Tuning a minibinder against an Immunity protein 35 domain-containing protein

The target was an Immunity protein 35 domain-containing protein, or possibly one domain of it.

Target sequence: MTSSDHLLGLIKNIPEIDLLLRSSFGFDIWRTHYGDGLRLASGSPLEPIAGESAGGAYFLCAEQDGRRPVVFASSEGEGGLIADDLADALEIIIGLEWQDCLGFSGGGDVEVMQVSTQHFERSRDKHNPEIFKEGARVAAALSLRVLPLPELVIRLHEAASRTEPDYVVTTDDGDVYDPPFGEHSEPRHGGWR

Starting minibinder sequence: MEEEDLSYLFNAPYMARRVWRKFAQKNVPIDRKERKKIKKAFLEKMFKGIEENPEYFESLSDEEVEEILSKILEKVRKEIARR

Predicted complex (target, then binder):
């Protein structure tokens, strides 16, 4: 049994954690159909494991070095590697607004991401004052770490930077999803892409 | 604008993502390429408006920002649908 299978099983069997992940962190293990028809550009399969309400999906990739990397693909044709396994992905998902962190990156500049993340977390806290307690509850139940924001940003940046070429998402008809960084992402408006 | 005083640039974009999520939830089965075009145009219009009048956006409540952004998104959707 992989650590990813164990984590998915825990989420499935702990109703409070299932609810918190889907309602507060956009990780819904019951929404796997949004990932239909997507694969890696290499042809390697993607296993959809969760979705979000806007139509994005999380996937496990084929095992590498005893770990299954996690890819995300949005309903708007953006996607890439976010973590080396599900535990790391969940630590990122509960610990920061990771999609905004990638969206305001200055084209993959980790220093821009460190600064912008502070603002996104203030906005997240303003709109859900319980978010830190909810994240801590998830972390405790799933034996995840609650890591400092700078470390989570570094991990997300390092994973996203490795999207090309191995973790580029494609459709069956040959459309290529935009990776988080690289030639398909341009900084705009002070660092937005 | 001052480097340290960019907070309005983060609150309005955060609200824009909330507005976008509501739109996307209602329209998940539609064409991914059209959604990408709408999202890009929506965000560009929002940033242009903020850059032209940042004090106005700073003065608004979250509900007022959400209403303005919802109108921008609807206008953009209609413009792209005509193409």
């Amino acid at each position: 049994m992989t650590s990813s299978d164990h984590l998915l099983g825990l989420i499935k069997n702990i109703p409070e954690i299932d609810l918190l992940l889907r309602s507060s962190f956009g990780f819904d293990i019951w929404r796997t159909h949004y990932g239909d028809g997507l694969r890696l550009a290499s042809g390697s399969p993607l296993e959809p494991i969760a979705g979000e309400s806007a139509g994005g999906a999380y996937f496990l990739c084929a095992e590498q070095d005893g770990r299954r990397p996690v890819v995300f693909a949005s309903s708007e044709g953006e996607g890439g590697l976010i973590a080396d396994d599900l535990a790391d992905a969940l630590e990122i998902i509960i610990g920061l607004e990771w999609q905004d962190c990638l969206g305001f990156s200055g084209g993959g500049d980790v220093e821009v991401m460190q600064v912008s993340t502070q603002h996104f977390e203030r906005s997240r806290d303003k709109h859900n004052p319980e978010i830190f307690k909810e994240g801590a509850r998830v972390a405790a139940a799933l034996s995840l770490r609650v890591l400092p924001l700078p470390e989570l940003v570094i991990r997300l940046h390092e994973a996203a930077s490795r999207t090309e070429p191995d973790y580029v998402v494609t459709t069956d008809d040959g459309d290529v999803y935009d990776p988080p960084f690289g030639e398909h992402s341009e900084p705009r408006h002070g660092g937005w892409r | 604008m001052e480097e340290e005083d960019l907070s309005y640039l983060f609150n309005a974009p955060y609200m824009a993502r909330r507005v976008w999520r509501k739109f996307a939830q209602k329209n998940v089965p539609i064409d991914r390429k059209e959604r990408k075009k709408i999202k890009k145009a929506f965000l560009e219009k929002m940033f242009k408006g903020i850059e032209e009048n940042p004090e106005y956006f700073e003065s608004l409540s979250d509900e007022e920002v959400e209403e303005i952004l919802s109108k921008i998104l609807e206008k953009v959707r209609k413009e792209i649908a005509r193409r």

All structures and binding effects here were predicted by a model, and experiments might show something different.

The first mutant carried A24L, in the binder's first helix, where alanine rested against target Ala54. Predicted binding improved over the starting design, and this became the current lead. Leucine kept the Ala54 contact and also reached target Glu76. The larger nonpolar side chain probably filled the space better, enough to outweigh contacts lost by binder Val28 and Arg35.

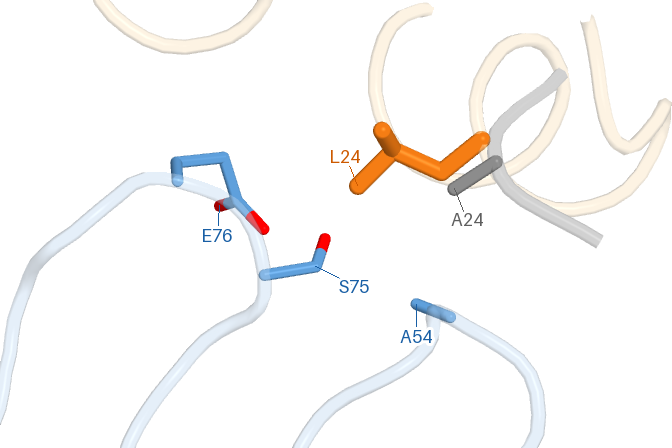
A24L beside target Ala54, Ser75 and Glu76, with the old side chain in gray, the new one in orange and target residues in blue. Here and below, any dashes link polar atoms that lie close in one sampled model; only those that persist from model to model count as bonds in the text.

One turn earlier in that helix, R21W replaced an arginine that formed a salt bridge with target Glu52 and lay against Ala54. Modelled binding went sharply down compared with the current lead. Tryptophan still touched Ala54 but could not pair with Glu52, suggesting that a bulky ring was a poor trade for a flexible positive charge.

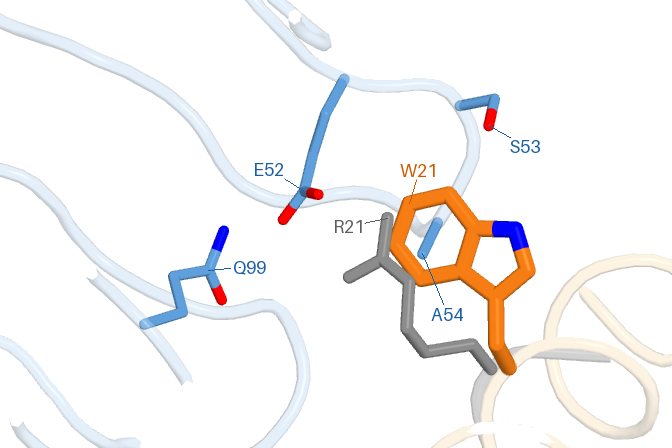
R21W with target Glu52, Ser53, Ala54 and Gln99.

L24Q put a polar amide in place of the binder leucine touching target Ala54 and Glu76. This mutant was predicted to underperform the current lead by a wide margin. Glutamine made hydrogen bonds to target Ser75 and Glu76, but the binder shifted, separating its Phe10 from target Phe120 and its Pro13 from target Phe104. The new bonds apparently did not repay the nonpolar packing lost elsewhere, and leucine stayed.

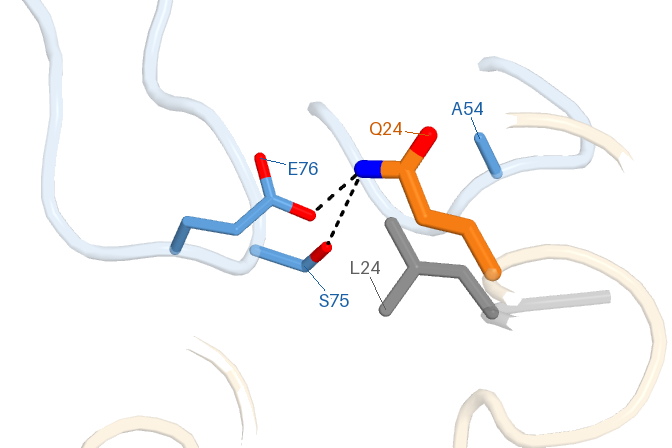
L24Q with target Ala54, Ser75 and Glu76.

In the binder's second helix, R32N replaced an arginine that lay along target Glu76, Gly77 and Tyr177 and paired with Asp175. Predicted engagement of the target waned severely. The mutant could not be placed reliably, so its contacts were unknown. Short, neutral asparagine plausibly lacked both the reach and the charge for this acidic patch.

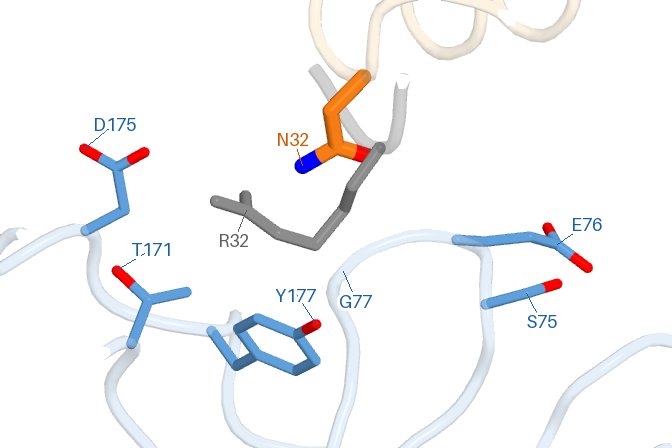
R32N with target Glu76, Gly77, Asp175 and Tyr177.

R35N and K36Y came together in the same helix. Binder Arg35 had hydrogen-bonded to the backbone of target Ser75, and binder Lys36 had formed a salt bridge with target Asp178. Relative to the current lead, computed binding deteriorated greatly. No dependable arrangement of the complex emerged. Removing two positive charges facing an acidic surface was a likely cause, though the replacements could not be judged separately.

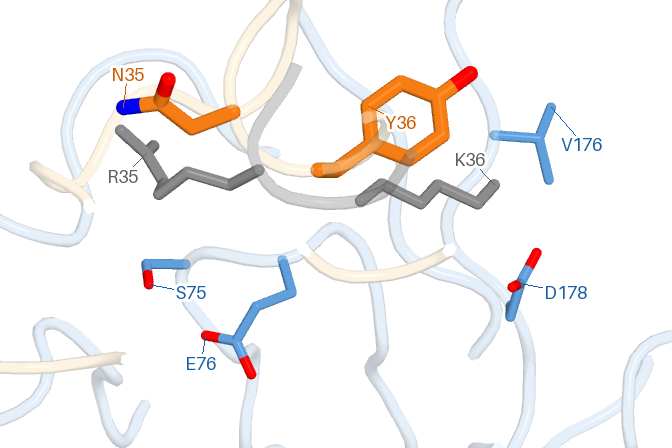
R35N and K36Y, laid onto the earlier design's pose, with target Ser75, Glu76 and Asp178.

R32T placed threonine at the site of the binder arginine that paired with target Asp175. Predicted binding was far down against the current lead. Threonine still touched target Glu76 and Tyr177, but the Gly77 contact and the salt bridge were gone. Together with the asparagine result, this suggested that a small polar residue could not do arginine's job.

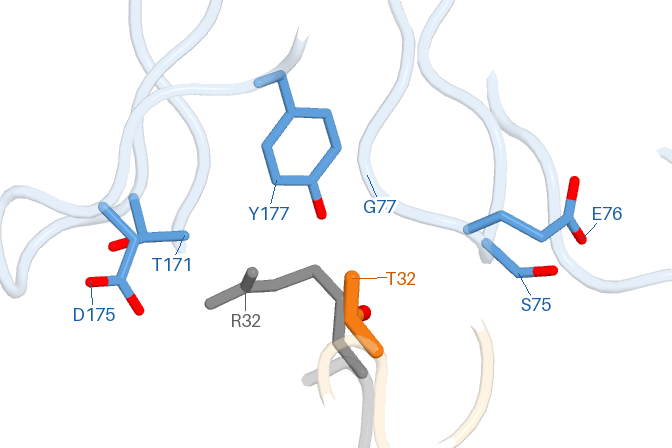
R32T with target Glu76, Gly77, Asp175 and Tyr177.

The next mutant combined E3Y, near the start of the first helix, with K36Y. Binder Glu3 had paired with target Arg122, and binder Lys36 with target Asp178. In the model it badly underperformed the current lead. Its position on the target was uncertain. Neutral tyrosines could preserve neither salt bridge, and a second poor result cast suspicion on K36Y, although that replacement was not tested alone.

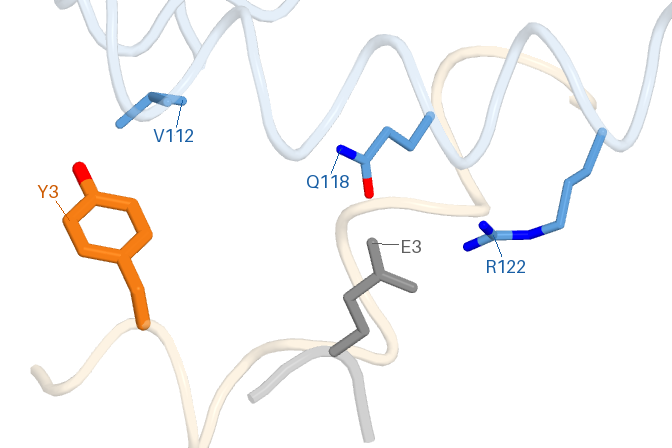
E3Y, laid onto the earlier design's pose, with target Val112, Gln118 and Arg122.

F10L and K39R altered both helices. Binder Phe10 nestled among target Phe104, Ser116, His119 and Phe120, while binder Lys39 bridged to target Glu76 and Glu78. Computed engagement weakened drastically. There was no trustworthy bound structure to inspect. Since arginine preserved the charge, losing the ring from an aromatic cluster was a tempting explanation, but arginine's larger head might also have fitted poorly.

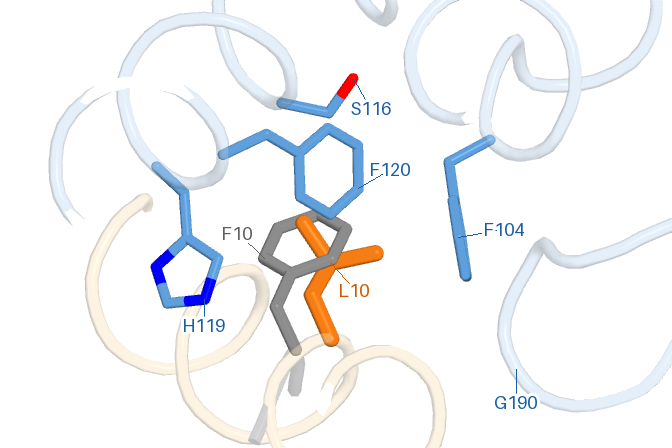
F10L with target Phe104, Ser116, His119 and Phe120.

F10Y added a hydroxyl to that same binder ring, and L43F enlarged a second-helix leucine that only grazed target Arg193. Predicted binding improved, and both replacements joined A24L in the current lead. Tyrosine kept the old ring's contacts and added target Val115, while binder Phe43 had no consistent partner. Binder Arg18 also gained salt bridges to target Glu97 and Asp100. The contacts pointed toward the extended ring at position 10, but neither replacement could take sole credit.

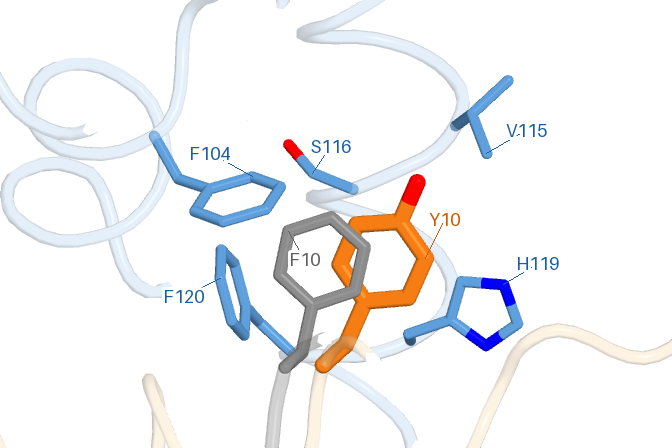
F10Y with target Phe104, Val115, Ser116, His119 and Phe120.

Y14W and R21W put two tryptophans into the first helix. Binder Tyr14 had rested on target Phe120, Ser123 and Arg124, and binder Arg21 still paired with target Glu52. Modelled binding fell far below that of the current lead. Trp14 left those partners for target His127, Trp21 again lacked the salt bridge, and binder Tyr10 lost touch with target Ser116. R21W had already been costly alone, so the share owed to Y14W was unclear.

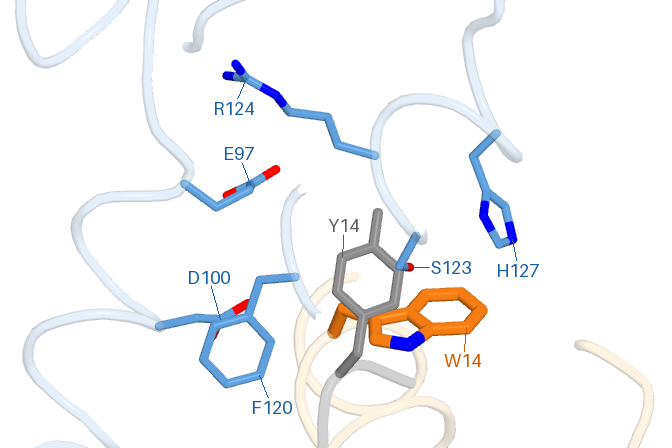
Y14W with target Phe120, Ser123, Arg124 and His127.

K39Q and F47L both fell in the second helix, where binder Lys39 paired with target Glu76 and Glu78 and binder Phe47 touched target Phe104. The mutant was predicted to trail the current lead by a long way. The model found no convincing placement for it. Neutralizing a lysine held by two glutamates seemed the likelier cause, though this mutant could not settle the question.

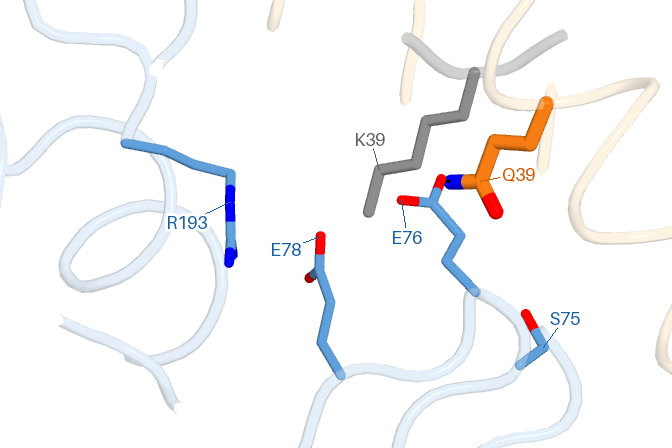
K39Q with target Ser75, Glu76, Glu78 and Arg193.

D5Y changed a first-helix aspartate with no lasting target contact, while R32E reversed the binder's charge opposite target Asp175. Predicted engagement waned steeply. Tyr5 found new partners, including target Val112, Gly190 and Gly191, but the binder shifted and its Tyr10 lost target Ser116 and Phe120. Glu32 made no salt bridge and was probably repelled by the nearby acids. Either replacement could have contributed, but every substitute for Arg32 had accompanied a large drop.

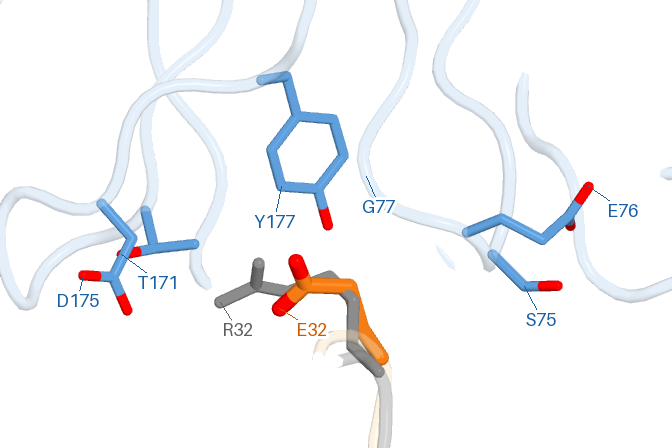
R32E with target Ser75, Gly77, Asp175 and Tyr177.

R21K was then paired with F47L. Binder Arg21 had contacted target Glu52 and Ala54, and binder Phe47 had leaned on target Phe104. Computed binding improved, and both replacements entered the current lead. Lysine kept arginine's contacts and added a hydrogen bond to target Gln99, while leucine touched both Phe104 and target His189. Binder Met15 and Asp62 also reached target His127. Keeping each site's chemistry with a slimmer side chain may have let the surfaces settle together, although the credit could not be divided. The result also made K39Q the stronger suspect in the earlier pairing with F47L.

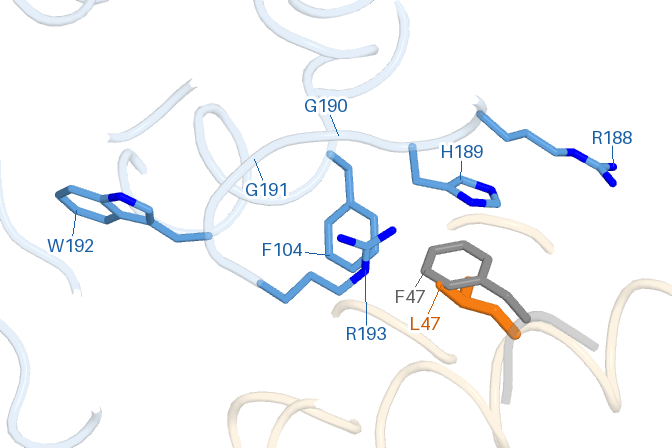
F47L with target Phe104, His189 and Trp192.

Back in the first helix, N11D and P13A replaced an asparagine hydrogen-bonded to target Ser123 and a proline touching target Phe104. Predicted binding was essentially flat, so the current lead stayed. Asp11 kept its bond and added one to target His127, plus a salt bridge to target Lys126. Ala13 touched both Phe104 and target Phe120, while binder Asp62 lost its contact with His127. The contacts did not explain why these additions brought no gain.

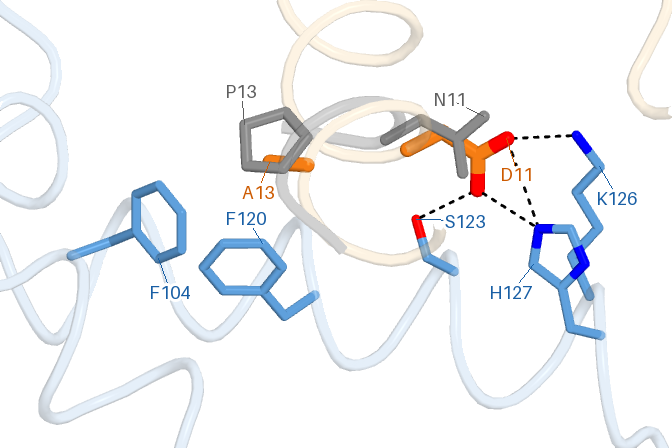
N11D and P13A with target Phe104, Phe120, Ser123, Lys126 and His127.

S7E and N11D put acids on successive turns of that helix, where binder Ser7 had hydrogen-bonded to target His119 and binder Asn11 to target Ser123. The mutant's modelled binding greatly underperformed the current lead. Both new side chains only brushed the target, binder Arg18 lost its salt bridges, and binder Trp20 lost its hydrogen bond to target Glu76. Because N11D had been tolerated alongside P13A, the likely trouble was the longer glutamate or the pairing of neighboring negative charges.

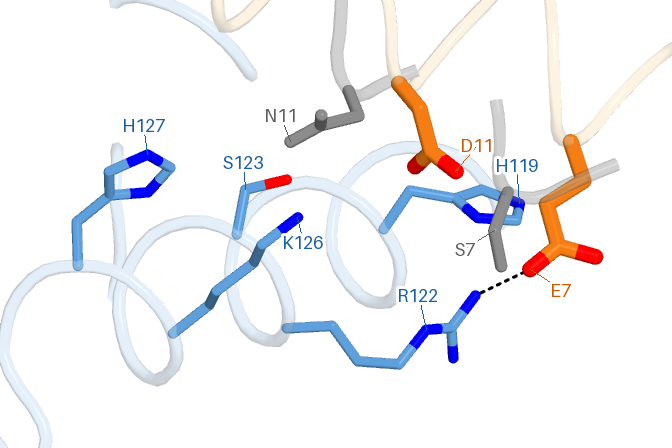
S7E and N11D with target His119, Arg122, Ser123 and Lys126.

The best design overall carried F10Y, R21K, A24L, L43F and F47L. It was predicted to bind far better than the starting design, with a confidently modelled interface.

Final sequence: MEEEDLSYLYNAPYMARRVWKKFLQKNVPIDRKERKKIKKAFFEKMLKGIEENPEYFESLSDEEVEEILSKILEKVRKEIARR

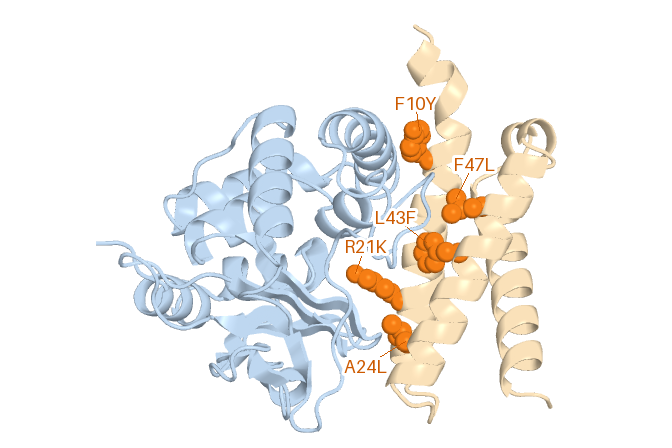
The final complex, with the target in pale blue, the binder in pale orange and the side chains that differ from the start as orange spheres.

Taken together, the predictions favored a binder that met the target's acidic residues with long, positively charged side chains. The clearest cases were binder Arg32 against target Asp175 and a lysine or arginine at binder position 21 against target Glu52. Binder Lys36, facing target Asp178, and binder Lys39, facing target Glu76 and Glu78, also looked worth keeping, though that evidence came from double replacements. Binder Arg17 and Arg18 paired with target Asp100 but were never varied.

The predictions also favored well-fitted packing, most clearly from leucine at binder position 24 against target Ala54 and Glu76. In the best design, binder Tyr10 and Tyr14 lay along the target helix bearing Phe120, and the nonpolar binder residues Phe43 and Leu47 both touched target Phe104. The model disfavored short or acidic residues at binder position 32, tryptophan at 21, glutamine at 24, and acids at 7 and 11 together. New contacts did not raise predicted binding when they came with a shift that loosened the binder's hold on the target's aromatic patch.